# Mutations in a minibinder against an Acinetobacter DUF6527 family protein

The target is a DUF6527 family protein from Acinetobacter.

Target sequence: MKVQDFDGWYEHKCPGCNELHFIAVDEPFENGQQWTFNRDVNKPTFSPSINIVGKCHYFIKDGFIQYCSDSKHELAGQTIELPDMG

Starting minibinder: NSIEIILNVDNLIIIVIIYEENGEIVVEIYVEEDGKELRRVSYNEFLEILRKRKGLTPEQRKQIKKLLEIIMRAMGWLNPFLGDIFDFEIRIV

This is the structural model for those sequences.
């Protein structure tokens, strides 16, 4: 699976940051941010984009991570397949 | 002038220390598992520990999520805007 549930948040590996990120799906973050999820842990799609301020900005669609050009790492502007959580 | 947050989850003790040094916010995360020596971990190491931990109750997961949000706020990662609903162009002149 490419994403894993954590009590209404979903986490995934980010190759660009080389770390895990959380996406608030069933439970919003305290700032009210919340995403929609297609419920496919093998080909996840989240909407809208995920923006971790000053760090990473991307879309996840059909199991691929599409980095926006303003991401702060070497994969900025590239699209790659999400790795499995292991 | 530091904040210390301690969360006990069964045999897992989590300590988060947040302070300001030279105008920057510093977040330190320490973990003690199964009575072993308290050790400092990176944010990603901390998330891996949580992801692999079995038997967390819903209430424990809720408490962990509150702690994670405190860390994310301290690191400046939380965006006050709702994703792509508001498309912003930031221009530095």
């Amino acid at each position: 699976m490419k994403v894993q549930d954590f009590d209404g948040w979903y986490e995934h590996k980010c190759p660009g940051c080389n770390e895990l990120h959380f996406i608030a799906v069933d439970e919003p973050f305290e700032n009210g941010q919340q995403w929609t999820f297609n419920r496919d842990v093998n080909k996840p799609t989240f909407s809208p984009s995920i923006n971790i301020v000053g760090k990473c900005h991307y879309f996840i669609k059909d199991g691929f991570i599409q980095y926006c050009s303003d991401s702060k790492h070497e994969l900025a502007g590239q699209t790659i397949e999400l790795p499995d959580m292991g | 002038n530091s904040i210390e947050i301690i969360l006990n989850v069964d045999n897992l003790i989590i300590i988060v220390i947040i302070y300001e040094e030279n105008g920057e916010i510093v977040v330190e995360i320490y973990v003690e598992e199964d009575g072993k020596e308290l050790r400092r971990v990176s944010y990603n190491e901390f998330l891996e520990i949580l992801r692999k931990r079995k038997g967390l109750t819903p209430e424990q997961r809720k408490q962990i999520k509150k702690l994670l949000e405190i860390i994310m706020r301290a690191m400046g990662w939380l965006n006050p805007f709702l994703g792509d609903i508001f498309d912003f162009e930031i221009r530095i002149v």

All structures and binding effects described here come from computation, and none was measured.

## M72Q

Predicted affinity was lower with M72Q than with the starting design. Met72, on the binder's second helix, had rested against the target's Trp9. Glutamine has a similar reach, but its polar amide is probably a poorer partner for an indole ring than methionine's thioether. The variant could not be placed reliably on the target, so this explanation rests on the original contact alone. The starting design remained the parent sequence.

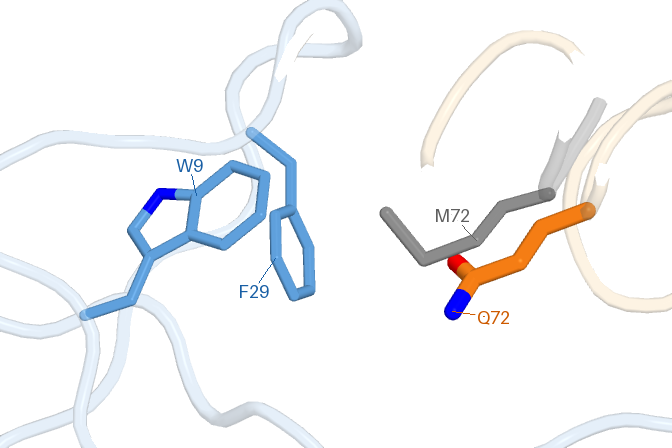
M72Q near the target's Trp9 and Phe29, with the old side chain in gray, the new one in orange and target residues in blue. These views use one predicted model apiece and draw its polar contacts as dashes; the text follows the consensus of the predictions, so the two can differ.

## K65S/W77Y

Computed binding went down sharply with K65S/W77Y. Lys65, on the second helix, had lain against the target's Phe6, Asp7 and Trp9, forming both a salt bridge and a backbone hydrogen bond with Asp7. The binder's Trp77, in the loop after that helix, had touched the target's Ile52 and Lys55 and shared a main-chain hydrogen bond with Val53.

Serine lacks lysine's charge and length, and tyrosine offers a smaller ring system than tryptophan. With no dependable model of the complex, the loss could not be assigned to either mutation. Neither was kept.

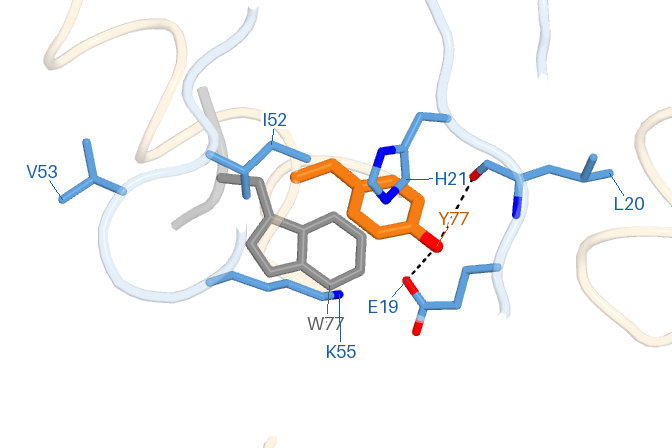
W77Y with the target's Glu19, Leu20, His21, Ile52, Val53 and Lys55.

## L47F/M72R

The predicted effect of L47F/M72R was strongly negative. Leu47, on the binder's first helix, had nestled against the target's Leu20 and Phe22, while Met72 met the target's Trp9. A rigid phenyl ring may have crowded the first site, and arginine may have brought an unpaired charge into the second. The binding arrangement was uncertain and the mutations came together, so either could have been responsible. The pair was dropped.

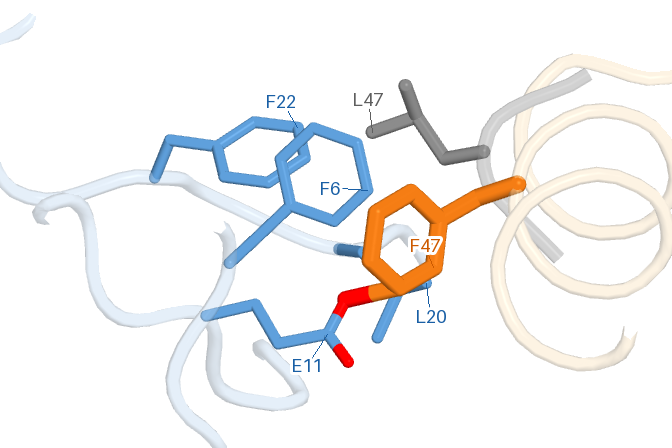
L47F beside the target's Phe6, Glu11, Leu20 and Phe22.

## Y43F

The modelled interface deteriorated with Y43F. Tyr43, on the first helix, had only grazed the target's Glu19, Leu20 and Phe22, and the variant gave no trustworthy pose for comparison. Such faint contacts did not explain the loss. Since the mutation removed only a hydroxyl, a ring that can donate a hydrogen bond may suit this position better than a purely nonpolar one. Tyrosine stayed.

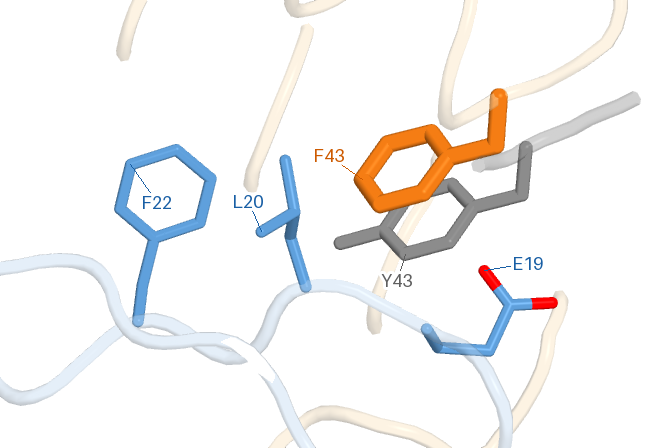
Y43F and the target's Glu19, Leu20 and Phe22.

## R51K

R51K was expected to hurt binding. From the first helix, Arg51 had hydrogen-bonded to the target's Gln4 and to the backbone of Met85, touching both residues as well as Glu11. It also lay near the like charge of the target's Lys13.

Lysine preserved the positive charge, which suggests that arginine's longer reach and broad guanidinium group, able to serve several partners at once, were what mattered. The variant's placement was too uncertain to confirm this, and it was set aside.

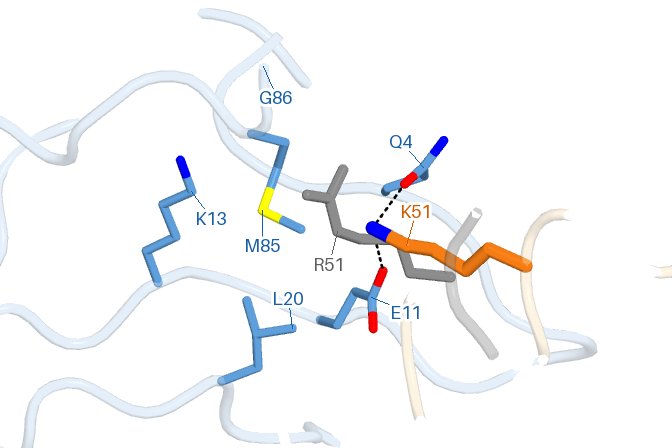
R51K among the target's Gln4, Glu11, Lys13, Leu20, Met85 and Gly86.

## E69D/G76V

With E69D/G76V, computed binding went down. Glu69, on the second helix, had stretched along the target's Trp9, Phe29 and Glu30, hydrogen-bonding to the Glu30 backbone despite their matching charges. The binder's Gly76, in the following loop, had merely brushed the target's Val53.

Aspartate retained the negative charge on a shorter arm that may not have reached the backbone, and valine may have restricted a turn that needed glycine's flexibility. No convincing pose emerged, and the two effects could not be separated. Both mutations were discarded.

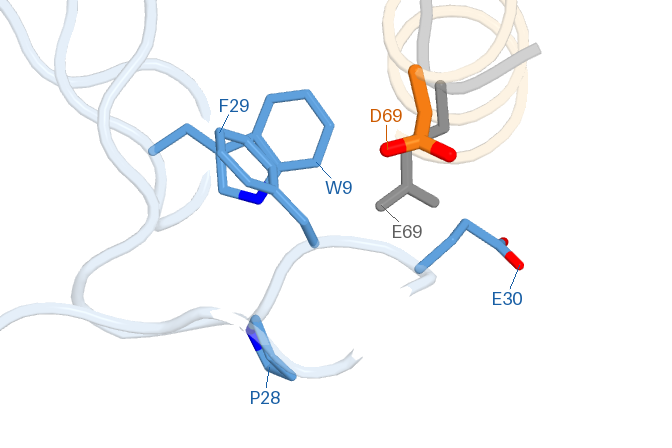
E69D next to the target's Trp9, Pro28, Phe29 and Glu30.

## N44M

The predicted effect of N44M was negative. Asn44, on the first helix, had touched the target's Glu19 and hydrogen-bonded to the backbone of Leu20. The exposed main chain of a strand generally suits a short polar side chain, and methionine probably could not replace that bond. This variant also lacked a well-defined position on the target, and the starting design remained the parent sequence.

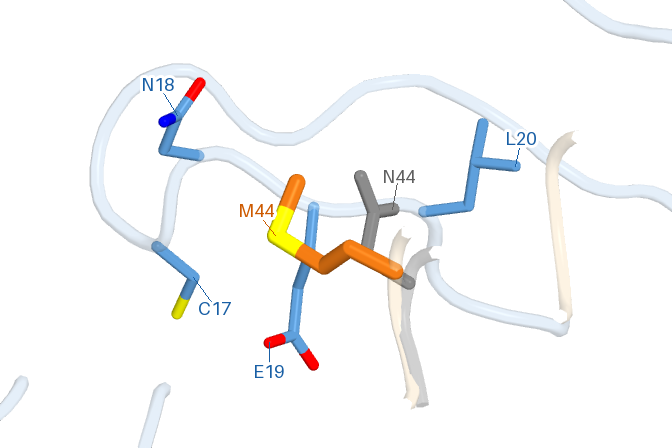
N44M, with the variant laid onto the earlier design's pose, beside the target's Cys17, Asn18, Glu19 and Leu20.

## E69Q/M75R

The modelled interface improved with E69Q/M75R, both on the second helix. Gln69 kept glutamate's contacts with the target's Trp9 and Glu30, including the backbone hydrogen bond, though it no longer touched Phe29. Being neutral, it removed the like-charge pairing with Glu30. The binder's Met75 had made no lasting contact, whereas Arg75 formed a salt bridge with the target's Glu19.

The binder also shifted. Its Tyr43 settled against the target's Glu19, its Asn44 gained a hydrogen bond to the Asn18 backbone, and its Leu50 reached Phe6. Meanwhile, the binder's Glu48 left the target's Leu20, and its Arg51 moved away from both Glu11 and Lys13.

Each mutation plausibly suited the acidic residue facing it, but neither was tested alone, so the credit belonged to the pair. This variant became the parent sequence.

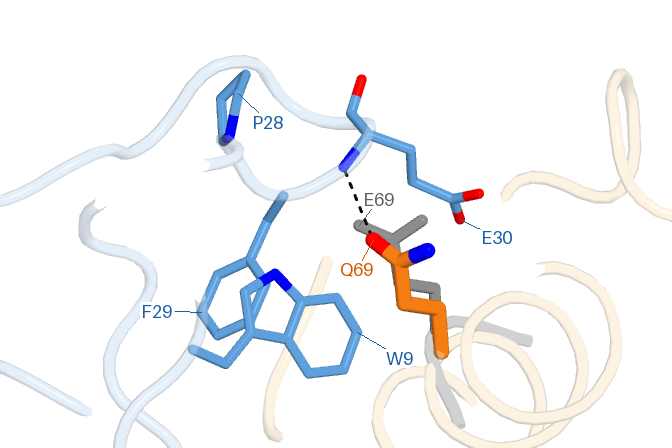
E69Q with the target's Trp9, Pro28, Phe29 and Glu30.

## R75K/W77S

Predicted affinity was essentially unchanged by R75K/W77S. At the end of the second helix, Lys75 maintained the salt bridge to the target's Glu19 and added a hydrogen bond from its own backbone to the target's Lys55. In the adjoining loop, Trp77 had hydrogen-bonded to the target's Glu19 and leaned on His21 and Ile52, while Ser77 only skimmed Glu19, Ile52 and Lys55. The binder's Leu78 picked up a contact with the target's Glu30.

Either the large ring contributed less than its contacts implied, or the new interactions offset its removal. The parent sequence was retained.

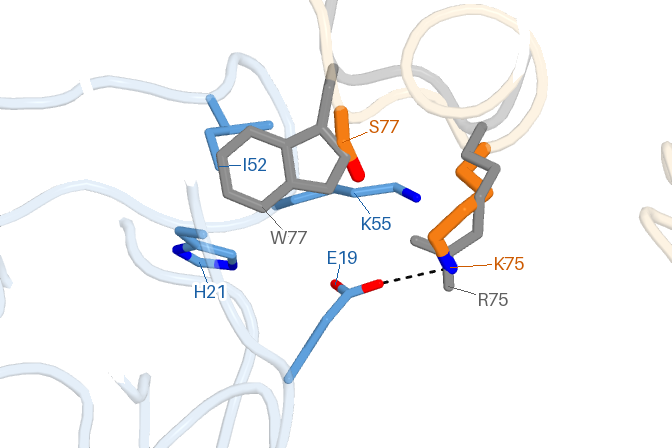
W77S and R75K near the target's Glu19, His21, Ile52 and Lys55.

## Y43W

Y43W raised predicted affinity. In the parent sequence, Tyr43 had lain against the target's Glu19. Tryptophan held that contact, extended from the first helix to the target's Phe22 and hydrogen-bonded to the Leu20 backbone. The binder's neighbouring Asn44 also came to rest on Leu20.

An indole combines a broad nonpolar face with an NH donor, which appeared to suit a site offering both an aromatic side chain and exposed backbone. That reading also fitted the earlier loss with phenylalanine, which has no side-chain donor. Y43W was carried forward.

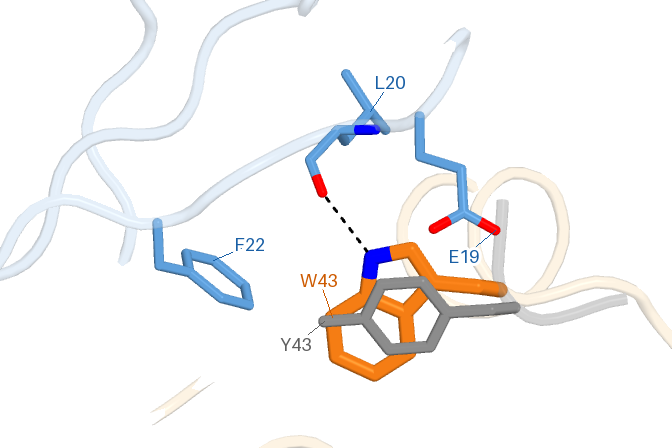
Y43W against the target's Glu19, Leu20 and Phe22.

## N44D

Computed binding held steady with N44D. Asn44 had been hydrogen-bonded to the backbone at the target's Asn18 and Leu20, and had touched Glu19 and Leu20. Aspartate kept everything except the Asn18 bond and gained a salt bridge with the target's Lys13, an apparently even exchange.

Taken with the methionine result, this suggested that the position wanted a short polar side chain, whether neutral or acidic. The parent sequence kept asparagine.

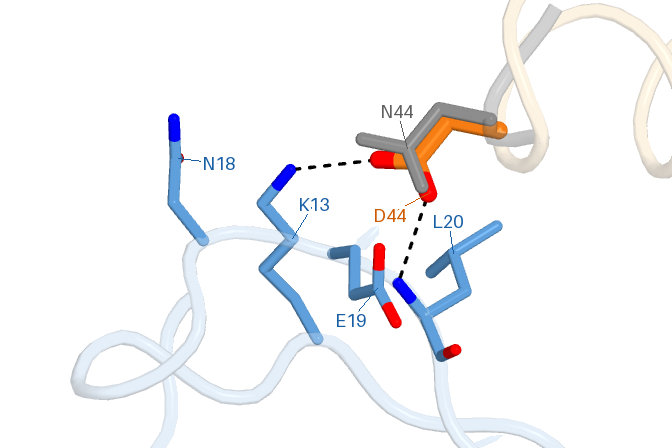
N44D with the target's Lys13, Asn18, Glu19 and Leu20.

## N79A

N79A had no appreciable predicted effect. Asn79, in the loop after the second helix, had made a hydrogen bond from its backbone to the target's Asn31 and another to the backbone of the target's Asn51. Alanine was left with only a glancing contact at Asn31. Those bonds therefore seemed to add little, perhaps because water could satisfy the same groups. The mutation was not adopted.

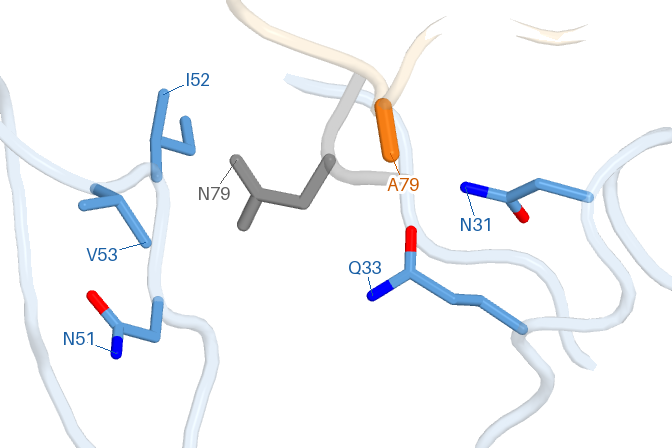
N79A near the target's Asn31, Gln33, Asn51, Ile52 and Val53.

## L78E

Predicted affinity was much lower after L78E. Leu78, in the same binder loop, had sat against the target's Phe29 and Asn31. Glutamate found no persistent partner, and the binder moved to a different pose.

A carboxylate is costly to bury against a phenyl ring, and the target loop here already carries the acidic Glu27 and Glu30. Leucine probably served as a hydrophobic anchor for this end of the interface, and it stayed in the parent sequence.

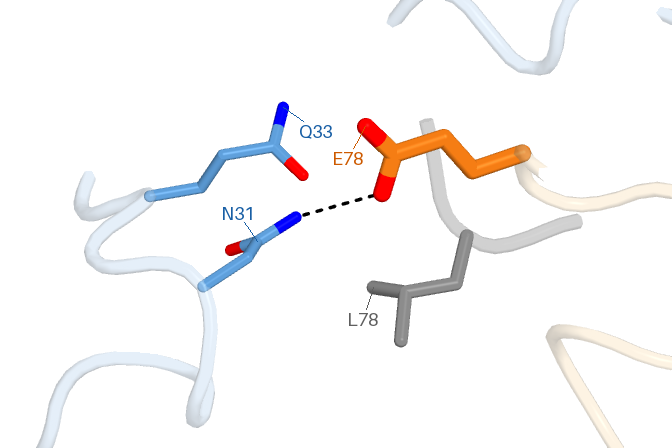
L78E, with the old binder laid onto the new pose, alongside the target's Asn31 and Gln33.

## L47V

L47V was expected to help. Valine met the same target residues as leucine, Leu20 and Phe22, and one turn along the first helix the binder's Arg51 gained a contact with the target's Phe6.

The contacts at position 47 did not themselves explain the gain. A smaller hydrophobic side chain may have let the helix seat more comfortably. The earlier loss with phenylalanine was compatible with this idea, although that variant also carried M72R. Val47 joined the parent sequence.

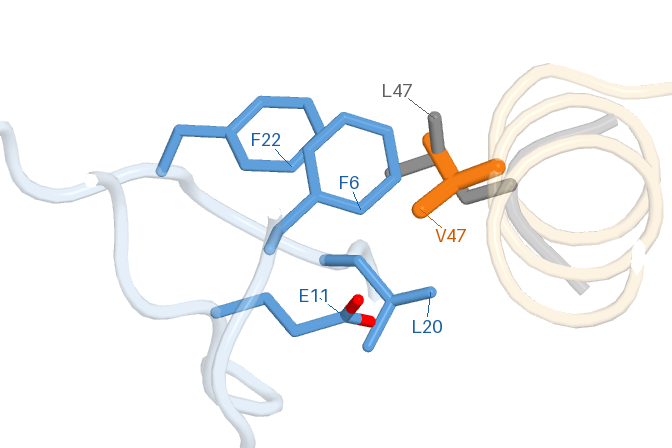
L47V amid the target's Phe6, Glu11, Leu20 and Phe22.

## Q69L

The modelled interface deteriorated badly with Q69L. In the parent sequence, Gln69 on the second helix had touched the target's Trp9, Phe29 and Glu30 and hydrogen-bonded to the Glu30 backbone. Leucine touched the same residues but could not make that bond. Elsewhere, the binder's Arg61 gained a contact with the target's Asp7, and its Arg51 lost the hydrogen bond to Gln4.

Covering the target's backbone without giving it a polar partner was the likely cost, perhaps compounded by the change at Arg51. Glutamine was kept.

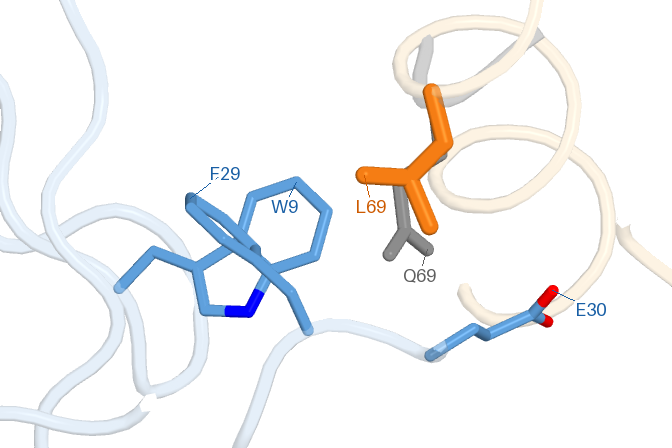
Q69L beside the target's Trp9, Phe29 and Glu30.

## I14V

I14V left computed binding about where it was. Position 14 lay on the binder's second strand, and neither isoleucine nor valine made a sustained contact with the target. Removing a methyl group away from the interface was apparently tolerated, and the parent sequence stood.

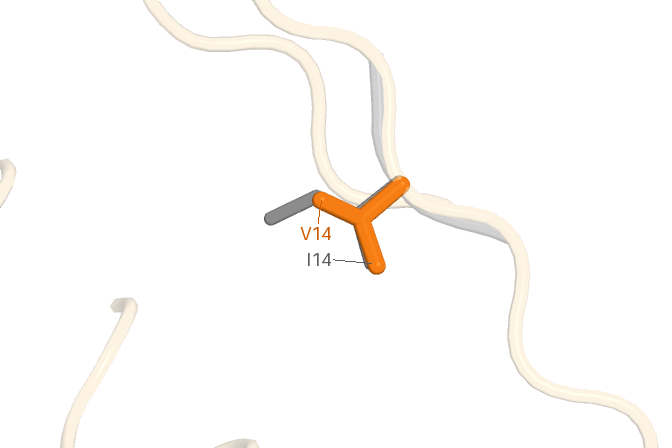
I14V, with no target residue close enough to be drawn.

## The final design

The best design carried Y43W/L47V/E69Q/M75R. Its predicted affinity was far higher than that of the starting design, and its interface was modelled with confidence.

Final sequence: NSIEIILNVDNLIIIVIIYEENGEIVVEIYVEEDGKELRRVSWNEFVEILRKRKGLTPEQRKQIKKLLQIIMRARGWLNPFLGDIFDFEIRIV

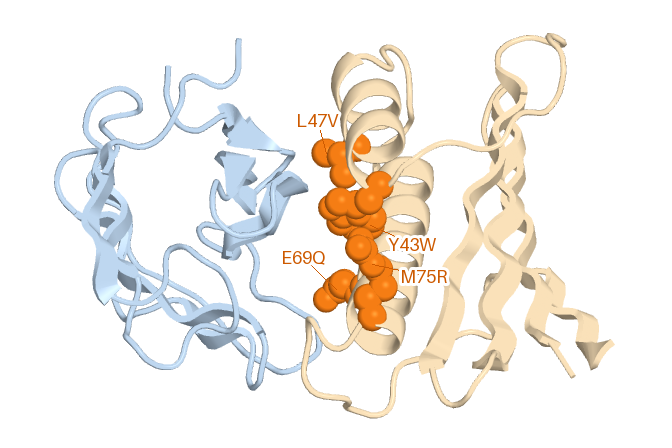
The whole final complex, with the target in pale blue, the binder in pale orange and the side chains that differ from the start as orange spheres.

## What this target wants from a binder

The predictions favored a hydrophobic core that covered the target's Phe6, Trp9, Leu20, Phe22 and Phe29. The binder supplied it through Trp43, Val47 and Leu50 on the first helix, Leu68 and Met72 on the second, and Leu78 in the loop. Position 43 did best with a large ring bearing a hydrogen-bond donor, and position 47 with a compact nonpolar side chain. Glutamine at 72 and glutamate at 78 were unfavorable, the latter severely. Leu50 and Leu68 were never varied.

Around that core, the models favored polar partners for the target's exposed backbone. Trp43 and a short polar residue at 44 served the strand at Leu20, while Gln69 served the loop at Glu30. Hydrophobic replacements that gave up these bonds, methionine at 44 and especially leucine at 69, were expected to hurt.

Basic binder residues met the acidic rim in the final model: Arg51 paired with the target's Glu11, Arg61 with Asp7, Lys65 with Asp7 and Glu27, and Arg75 with Glu19. Arginine was preferred to lysine at 51, where it also bonded to the target's Gln4. Support for Lys65 and Arg75 came from their contacts and from double mutations, and Arg61 was untested. The predictions left the most freedom at binder positions 14 and 79, and possibly at 77, where serine was tolerated alongside Lys75.